The target is YceD, a gammaproteobacterial protein annotated as a large ribosomal RNA subunit accumulation protein. The site combines exposed hydrophobic loop residues, an acidic patch and a helix near the C-terminus, and the binder is a 94-residue miniprotein.

Target sequence: MGDRPGFDSGGSDPYDARAMGNPLRDRRTAAELASVGQVIEFTDKVSSFEGLAAIVEADLAALDPARMPSDWRESAVSGQLQFGFVDVAGRFPMVSGNATTHVVAVCQRCLEPFRLKLSVELTLLLVDAEQIVDGYEEFEVWELDEPALRPQDIVEELLIMAMPFSAMHDRMAECKAFLPAEASDDEGVQDLKRPFAALRSQMTQNKTDSD

Starting binder: SRRAERLRMRVLRKVVQEVPSLFDDVRYVHTVVEPSDDYARVEIELVDRDGDTLEVIIEVYPADDDDDRRSFDVKITFRTDDGDRITLPESVTL

Structure prediction before any mutation:
Amino acid sequence: MGDRPGFDSGGSDPYDARAMGNPLRDRRTAAELASVGQVIEFTDKVSSFEGLAAIVEADLAALDPARMPSDWRESAVSGQLQFGFVDVAGRFPMVSGNATTHVVAVCQRCLEPFRLKLSVELTLLLVDAEQIVDGYEEFEVWELDEPALRPQDIVEELLIMAMPFSAMHDRMAECKAFLPAEASDDEGVQDLKRPFAALRSQMTQNKTDSD
Amino acid sequence: SRRAERLRMRVLRKVVQEVPSLFDDVRYVHTVVEPSDDYARVEIELVDRDGDTLEVIIEVYPADDDDDRRSFDVKITFRTDDGDRITLPESVTL
């Protein structure tokens, strides 16, 4: 009985040109993963998570590349996943674990770029989309699109959901002033962009019936 | 379902990412995200360099008869600090 979980993780040969699959990317059914009690310890790059990277890149589209504080695409995405069943009878596959990374975001209070930490912990009941789950309402249900899954897709979706909609430094004291006197002095007179003025004028035209 | 909730949140994020392209020289002051079984909602308060504020409310609902195409109804409401508002309906497909 004493099988040692995770012993075959021989990551001592990372430079094998024909290296076998990355467990994070291999497609397997939730039942297969749960039956063997799969443990996946991983360290990968943000660039390998193409959906997450696309969201971060879109959020940074207006940032001058010279102001980028780090090469966020090369940041590590690390963590652990453990598959199993919710109960001894083995009726419902489950995955638990965590993932952590850092990306770059632009603080919406001060408009300065900063390193943003993303950290998720997960405990998910893995079910088919049409499967009815009764008696486990306290667990977060993860409905699978297909019978086979890539563990990477679960990790990526959770990290995407952890992305703030408006990134800000955790503390106001970390922010520069929104309108620093030093920044306003570089032009001092430039008030050339008034984005809400045009919208406000349009809204006034649409207000004629409120009286 | 949790899957429908995840899809609604994805649509919401996609729409929110378009907000900065609507305006120059604005910043976000406040953001509140409200997911639920029936919809997903975000409220965003923006301020421009003149100190004028604008509240943007984005709500995402499943489309009535297009769930198999992953279509969603989106309402975007702009509200000034004096209470004027305009709502723009949109449809988004993943």
């Amino acid at each position: 009985m004493g099988d040692r979980p995770g012993f075959d993780s021989g990551g001592s040969d990372p430079y094998d040109a024909r290296a076998m699959g990355n467990p994070l990317r291999d497609r397997r059914t939730a039942a297969e993963l749960a039956s063997v009690g799969q443990v996946i310890e991983f360290t990968d790059k943000v660039s390998s998570f193409e959906g997450l990277a696309a969201i971060v890149e879109a959020d940074l589209a207006a940032l001058d590349p010279a102001r980028m504080p780090s090469d966020w695409r090369e940041s590590a995405v690390s963590g652990q996943l453990q598959f199993g069943f919710v109960d001894v009878a083995g009726r419902f596959p489950m995955v638990s674990g965590n993932a952590t990374t850092h990306v770059v975001a632009v603080c919406q209070r001060c408009l300065e770029p900063f390193r943003l930490k993303l950290s998720v912990e997960l405990t998910l009941l893995l079910v088919d989309a049409e499967q009815i789950v009764d008696g486990y309402e306290e667990f977060e249900v993860w409905e699978l699109d297909e019978p086979a899954l890539r563990p990477q897709d679960i990790v990526e979706e959770l990290l995407i959901m952890a992305m703030p909609f408006s990134a800000m430094h955790d503390r106001m004291a970390e922010c520069k002033a929104f309108l620093p006197a030093e920044a306003s002095d570089d032009e001092g007179v430039q008030d050339l962009k008034r984005p809400f003025a045009a919208l406000r004028s349009q809204m006034t035209q649409n207000k004629t019936d409120s009286d | 379902s949790r899957r429908a909730e995840r899809l609604r949140m994805r649509v919401l994020r996609k729409v929110v990412q378009e907000v900065p392209s609507l305006f120059d020289d604005v910043r976000y002051v406040h953001t509140v995200v409200e997911p639920s079984d029936d919809y997903a909602r975000v409220e965003i308060e923006l301020v421009d360099r003149d100190g004028d504020t604008l509240e943007v409310i984005i709500e995402v609902y499943p489309a009535d008869d297009d769930d198999d195409r992953r279509s969603f109804d989106v309402k975007i409401t702009f509200r000034t600090d004096d209470g004027d508002r305009i709502t723009l309906p949109e449809s988004v497909t993943l």

At the outset, the binder's first helix lies against target F165, with arginines reaching toward target E143, D145 and E157. Its strands and loops cover F196, L199 and M203 on the target helix. Nothing here has been measured: the structures and all effects on binding are computed.

## Round 1: V16H

V16H is a large predicted loss for binding. Binder V16 rests against target F165 from the first helix, and the histidine variant cannot be placed reliably. A polar imidazole is probably a poor partner for that phenyl ring. The starting design remains the parent sequence.

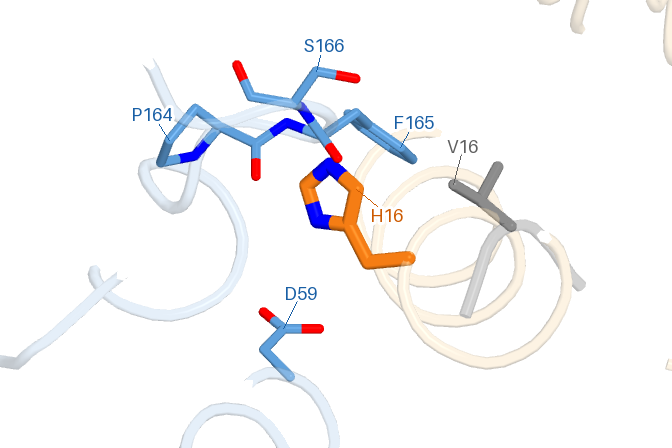
V16H, overlaid on the earlier pose, with the old side chain gray, the new one orange, and target D59, P164, F165 and S166 blue. Only one of the repeated predictions is pictured each time, with dashes for its possible hydrogen bonds; the discussion ignores those that don't recur across predictions.

## Round 2: V16L+D50E+L54G

In this model, V16L+D50E+L54G appears to leave the binder worse at binding the target. In the parent sequence, V16 meets target F165, loop residue D50 pairs with target R194, and strand residue L54 covers target F196 and L199. Stripping the L54 side chain is the most drastic edit, but with no dependable structure the blame is uncertain. None is kept.

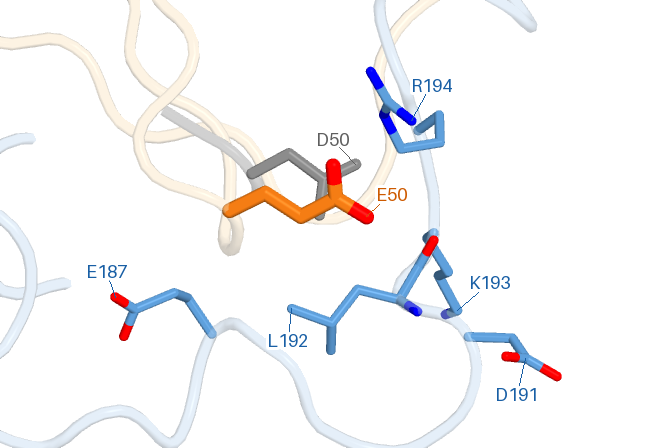
D50E, shown with target L192, K193 and R194.

## Round 3: F23M+D24L+L54G

If we introduce F23M+D24L+L54G, we see looser predicted binding, so the parent sequence stands. In a binder loop, F23 lies on target P195, F196 and L199, and D24 touches target K193. The variant's placement is unresolved. Editing both F23 and L54 plausibly thins the hydrophobic cover over the target helix.

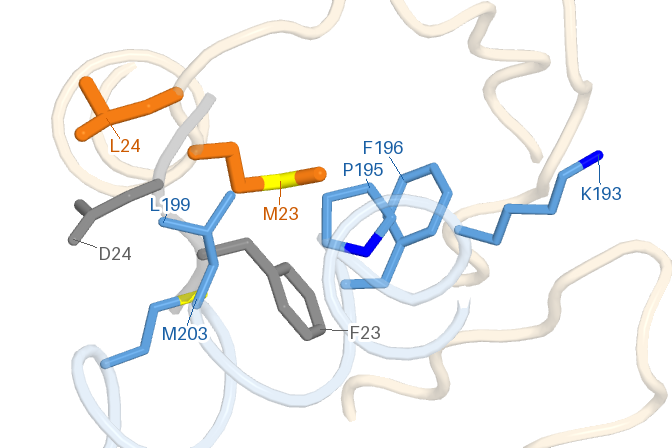
F23M+D24L, shown with target K193, P195, F196 and L199.

## Round 4: V16F+R85E

The computed effect of V16F+R85E on binding, judged against the parent sequence, is an improvement. Binder F16 keeps the contact with target F165, now ring against ring, while strand position 85 only grazes target M203 before and after. Binder S1 loses its hydrogen bond to target E143, and Y28 its contact with target S166. The larger nonpolar surface at 16 is an attractive explanation, although neither edit is tested alone. Both go forward.

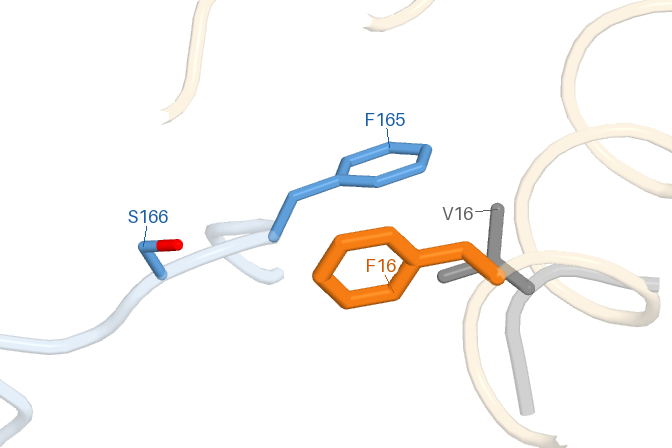
V16F, shown with target F165 and S166.

## Round 5: R13W+E85W

R13W+E85W is a large loss for modelled binding, and is dropped. From the helix, binder R13 lies along target I55, M163 and F165 and hydrogen-bonds to the backbone of target I160, M163 and P164. Binder E85 hardly reaches the target. The variant has no trustworthy pose, but an indole is unlikely to reproduce that spread of hydrogen bonds.

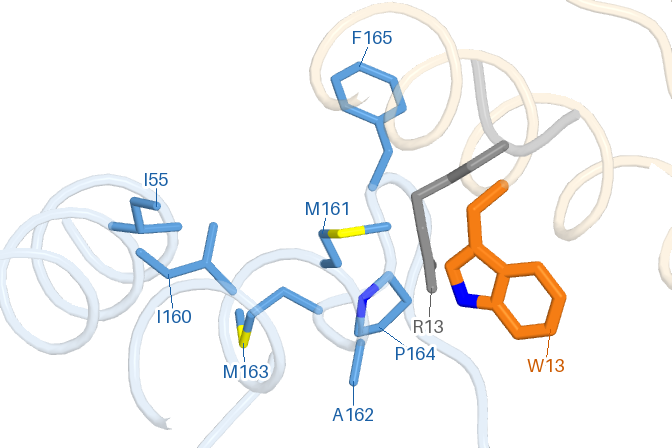
R13W, shown with target I55, I160, M163, P164 and F165.

## Round 6: D24P

In this model, D24P appears to make the binder better at binding the target. Either residue only brushes target P195, but contacts appear elsewhere: binder D52 meets target F196, the T53 backbone hydrogen-bonds to target R200, and D84 reaches target M203. Proline may restrict the loop to a shape that seats the strands better. P24 joins the parent sequence.

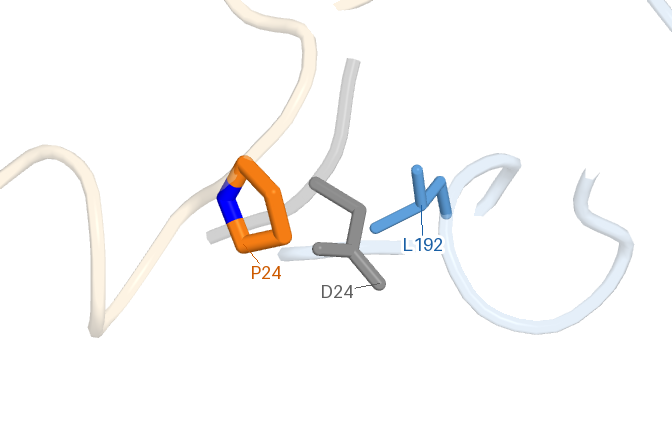
D24P, shown with target L192.

## Round 7: L12I+R27Y+L54Y

With L12I+R27Y+L54Y, we see much looser predicted binding. Binder L12 normally contacts target F165, loop residue R27 contacts target L111, and L54 sits on target F196 and L199. A β-branched residue may suit the helix less, and either tyrosine could crowd its site, but no reliable complex emerges to separate these possibilities. All three are discarded.

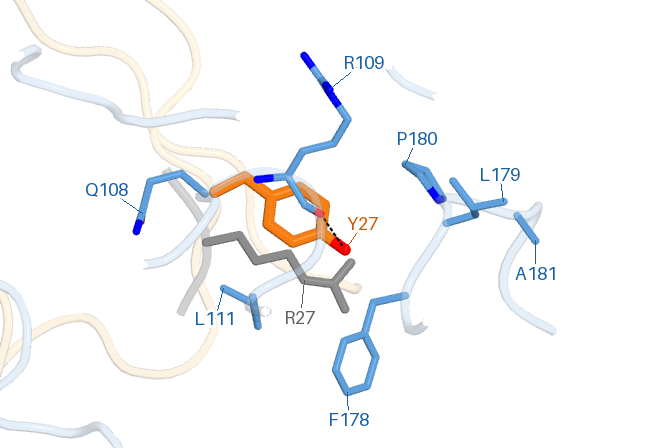
R27Y, shown with target Q108, R109, L111 and F178.

## Round 8: M9Y

Against the parent sequence, the predicted effect of M9Y is a reduction in binding. The tyrosine keeps this helix position's contact with target F165 and adds both packing and a hydrogen bond to the backbone at target M161. However, binder R13 and T31 lose hydrogen bonds to target I160 and S166 respectively, and binder D52 leaves target F196. Fitting the ring seems to cost more than it returns, and M9 stays.

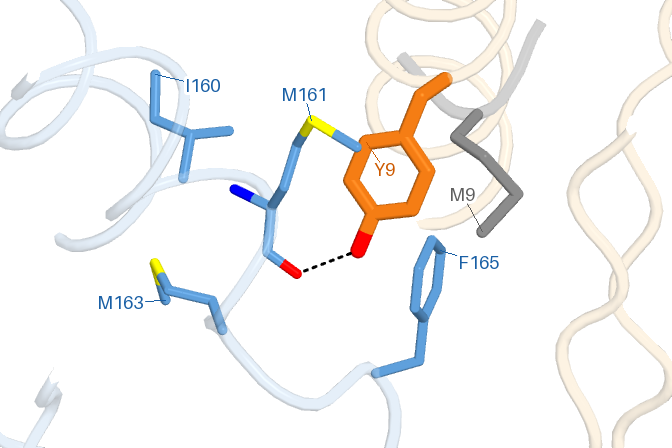
M9Y, shown with target I160, M161, M163 and F165.

## Round 9: K75R

K75R is predicted to be binding-neutral. The swap preserves the charge at a binder strand position where neither side chain makes lasting contact with the target. The parent sequence keeps K75.

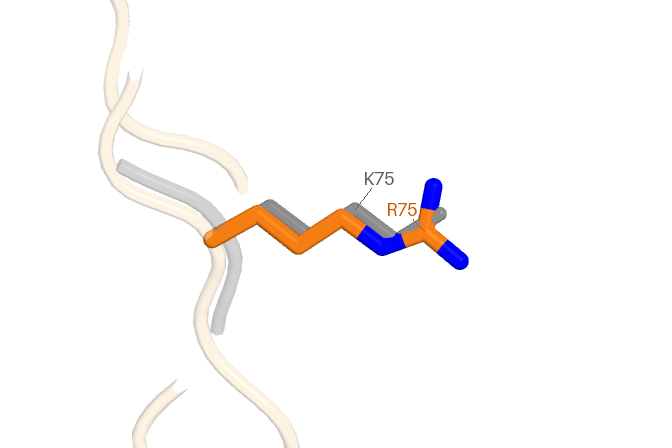
K75R, with no target residue near enough to draw.

## Round 10: P24F

In this model, P24F appears to leave the binder far worse at binding the target. Binder P24 only skims target P195, so lost contacts do not explain this, and the variant cannot be positioned with confidence. Together with D24P, the result suggests that loop conformation matters here. Proline is retained.

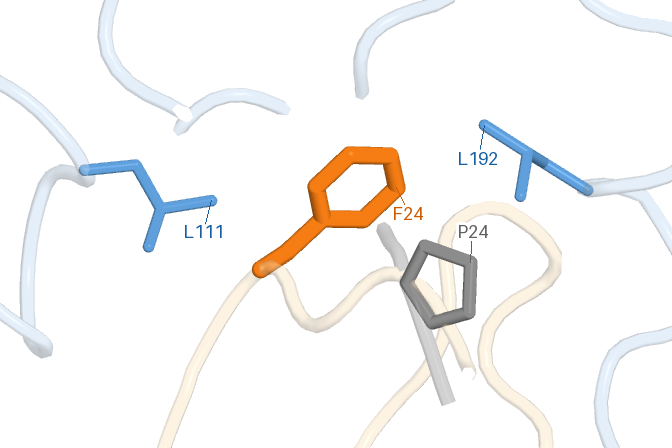
P24F, overlaid on the earlier pose, with target L111 and L192.

## Round 11: L12N+R13E+F78Q

If we introduce L12N+R13E+F78Q, predicted binding becomes much looser. Polar amides replace binder L12, which touches target F165, and strand residue F78, which touches target L199. Glutamate also cannot donate the hydrogen bonds that R13 gives the target backbone. Any of these could explain why no convincing pose is found, and none is kept.

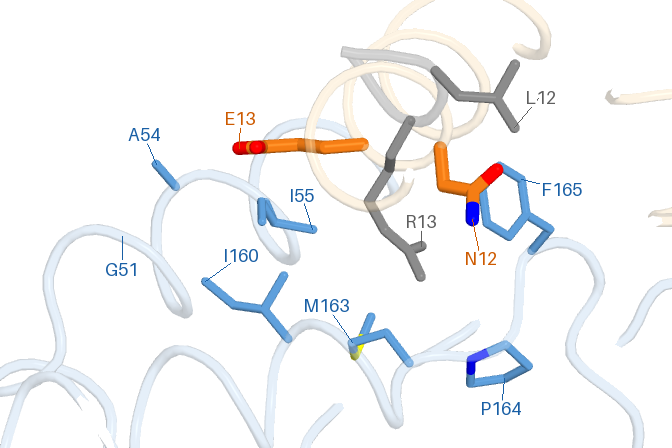
L12N+R13E, overlaid on the earlier pose, with target I55, I160, M163 and F165.

## Round 12: S1M+Q17Y+Y28I

The modelled effect of S1M+Q17Y+Y28I is an improvement in binding over the parent sequence. Binder S1 scarcely reaches target E143, whereas M1 makes backbone-to-backbone hydrogen bonds with target V141 and E143 and rests on target M161. Neighbouring R2 gains a salt bridge to target E143 and a hydrogen bond to the target Q131 backbone.

On the binder helix, Y17 trades glutamine's hydrogen bonds for packing against target I55, A58 and D59, while loop residue I28 has less contact with target Q108 than tyrosine had. A better anchored N-terminus may contribute, but the credit belongs to the set, which is carried forward.

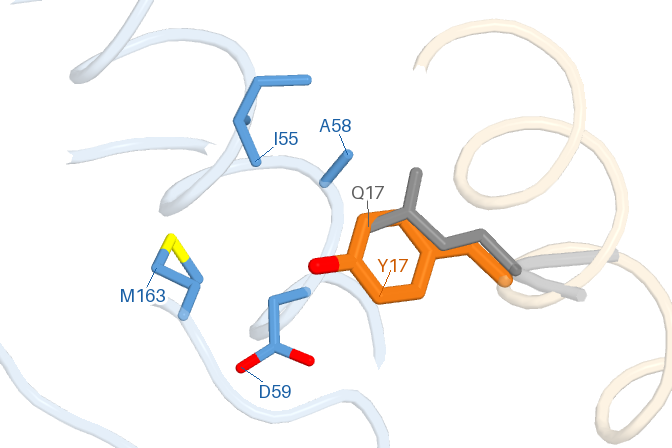
Q17Y, shown with target I55, A58, D59 and M163.

## Round 13: R2V+R10I

R2V+R10I is a large loss for predicted binding. It removes the charges pairing binder R2 with target E143 and helix residue R10 with target E157, and leaves no well-defined complex. This acidic surface probably needs positive partners, although the two contributions cannot be separated. Both arginines stay.

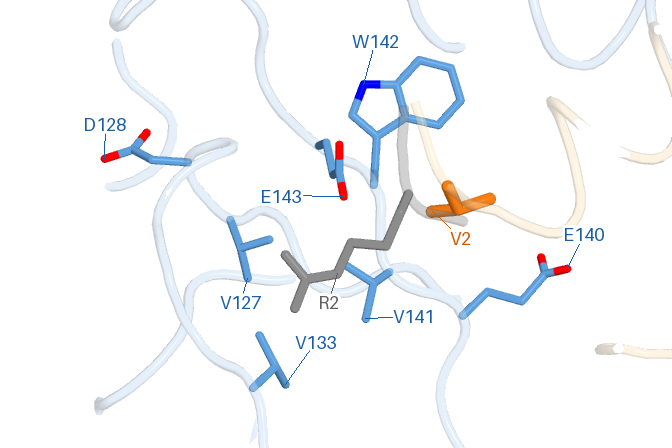
R2V, shown with target E140, V141, W142 and E143.

## Round 14: M1F+R6V+P24I

In this model, M1F+R6V+P24I appears to make binding far worse. Binder F1 lies against target W142, L158 and M161 but loses the backbone bond to target E143. On the binder helix, V6 gives up arginine's packing on target W142, hydrogen bond to E143 and salt bridge with D145. Binder I24, like proline, makes only glancing contact. Binder R2 and R3 also lose interactions, suggesting a loosened N-terminus that new contacts from binder R10 and R13 do not offset. The parent sequence is unchanged.

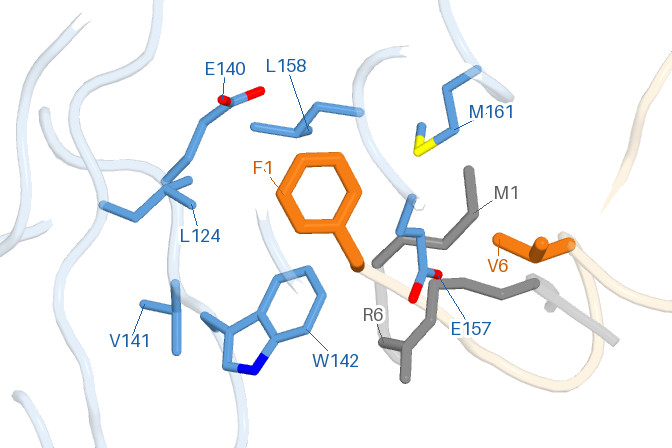
M1F+R6V, shown with target V141, W142, E157, L158 and M161.

## Round 15: P20R+V29P

Introducing P20R+V29P gives tighter predicted binding. Neither original residue has a steady target contact. From the binder helix, R20 now forms a salt bridge with target D59 and hydrogen-bonds to its backbone. Binder P29 only grazes target Q108 and M168, but its loop neighbours R27 and I28 gain packing on target Q108, while binder T31 loses its hydrogen bond to target S166. Charge pairing and loop stiffening could both help, and both edits are kept.

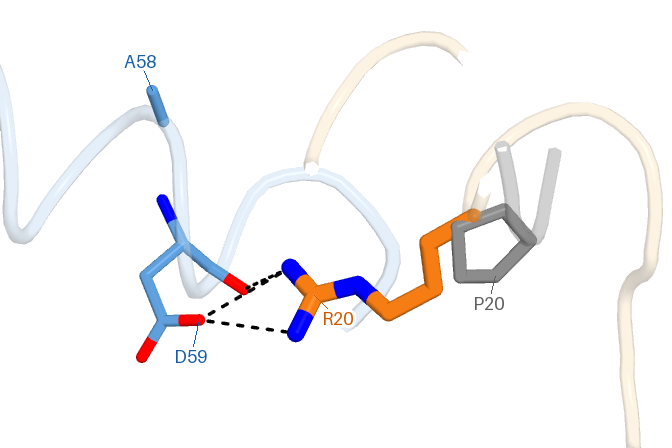
P20R, shown with target A58 and D59.

## Round 16: M9Y+E34T

Judged against the parent sequence, the computed effect of M9Y+E34T on binding is neutral. Binder M9 by now has no persistent contact, while Y9 again engages target M161 and F165; strand position 34 makes no steady contact either way. The earlier penalty may be absent because the binder's T31 hydrogen bond is already gone, though E34T could also matter. Neither edit is adopted.

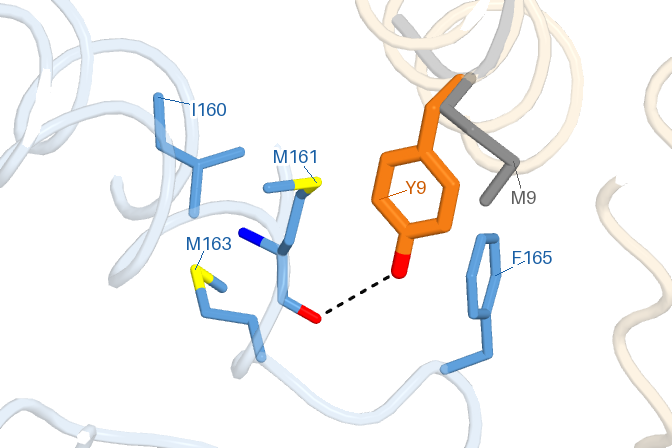
M9Y, shown with target I160, M161, M163 and F165.

## What the target wants

The best design carries S1M+V16F+Q17Y+P20R+D24P+Y28I+V29P+R85E and is predicted to bind far better than the start, with a confidently modelled interface.

Final binder: MRRAERLRMRVLRKVFYEVRSLFPDVRIPHTVVEPSDDYARVEIELVDRDGDTLEVIIEVYPADDDDDRRSFDVKITFRTDDGDEITLPESVTL

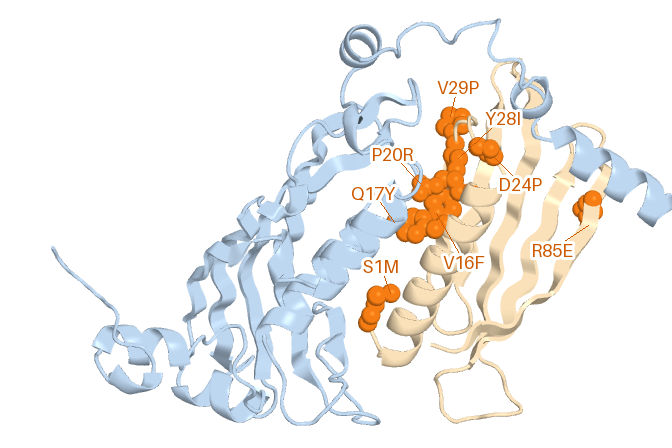
The whole final complex, with the target pale blue, the binder pale orange and side chains that differ from the start as orange spheres.

The predictions favor arginines at binder positions 2, 3, 6, 10 and 20, facing target E143, D145, E157 and D59, and at 13, where the side chain bonds to the target backbone. They favor nonpolar cover from binder L12 and F16 over target F165, and from binder F23, L54 and F78 over the target helix at F196 and L199. Binder M1 and Y17 extend the packing, while prolines at 24 and possibly 29 appear to shape the loop. Much of this rests on grouped edits; only D24P improves predicted binding in isolation.

The predictions argue against removing those arginines, putting polar residues or glycine on the hydrophobic patches, and replacing P24 with a bulky side chain. As binder Y9 shows, extra local contacts need not help, so each edit has to be read across the whole interface.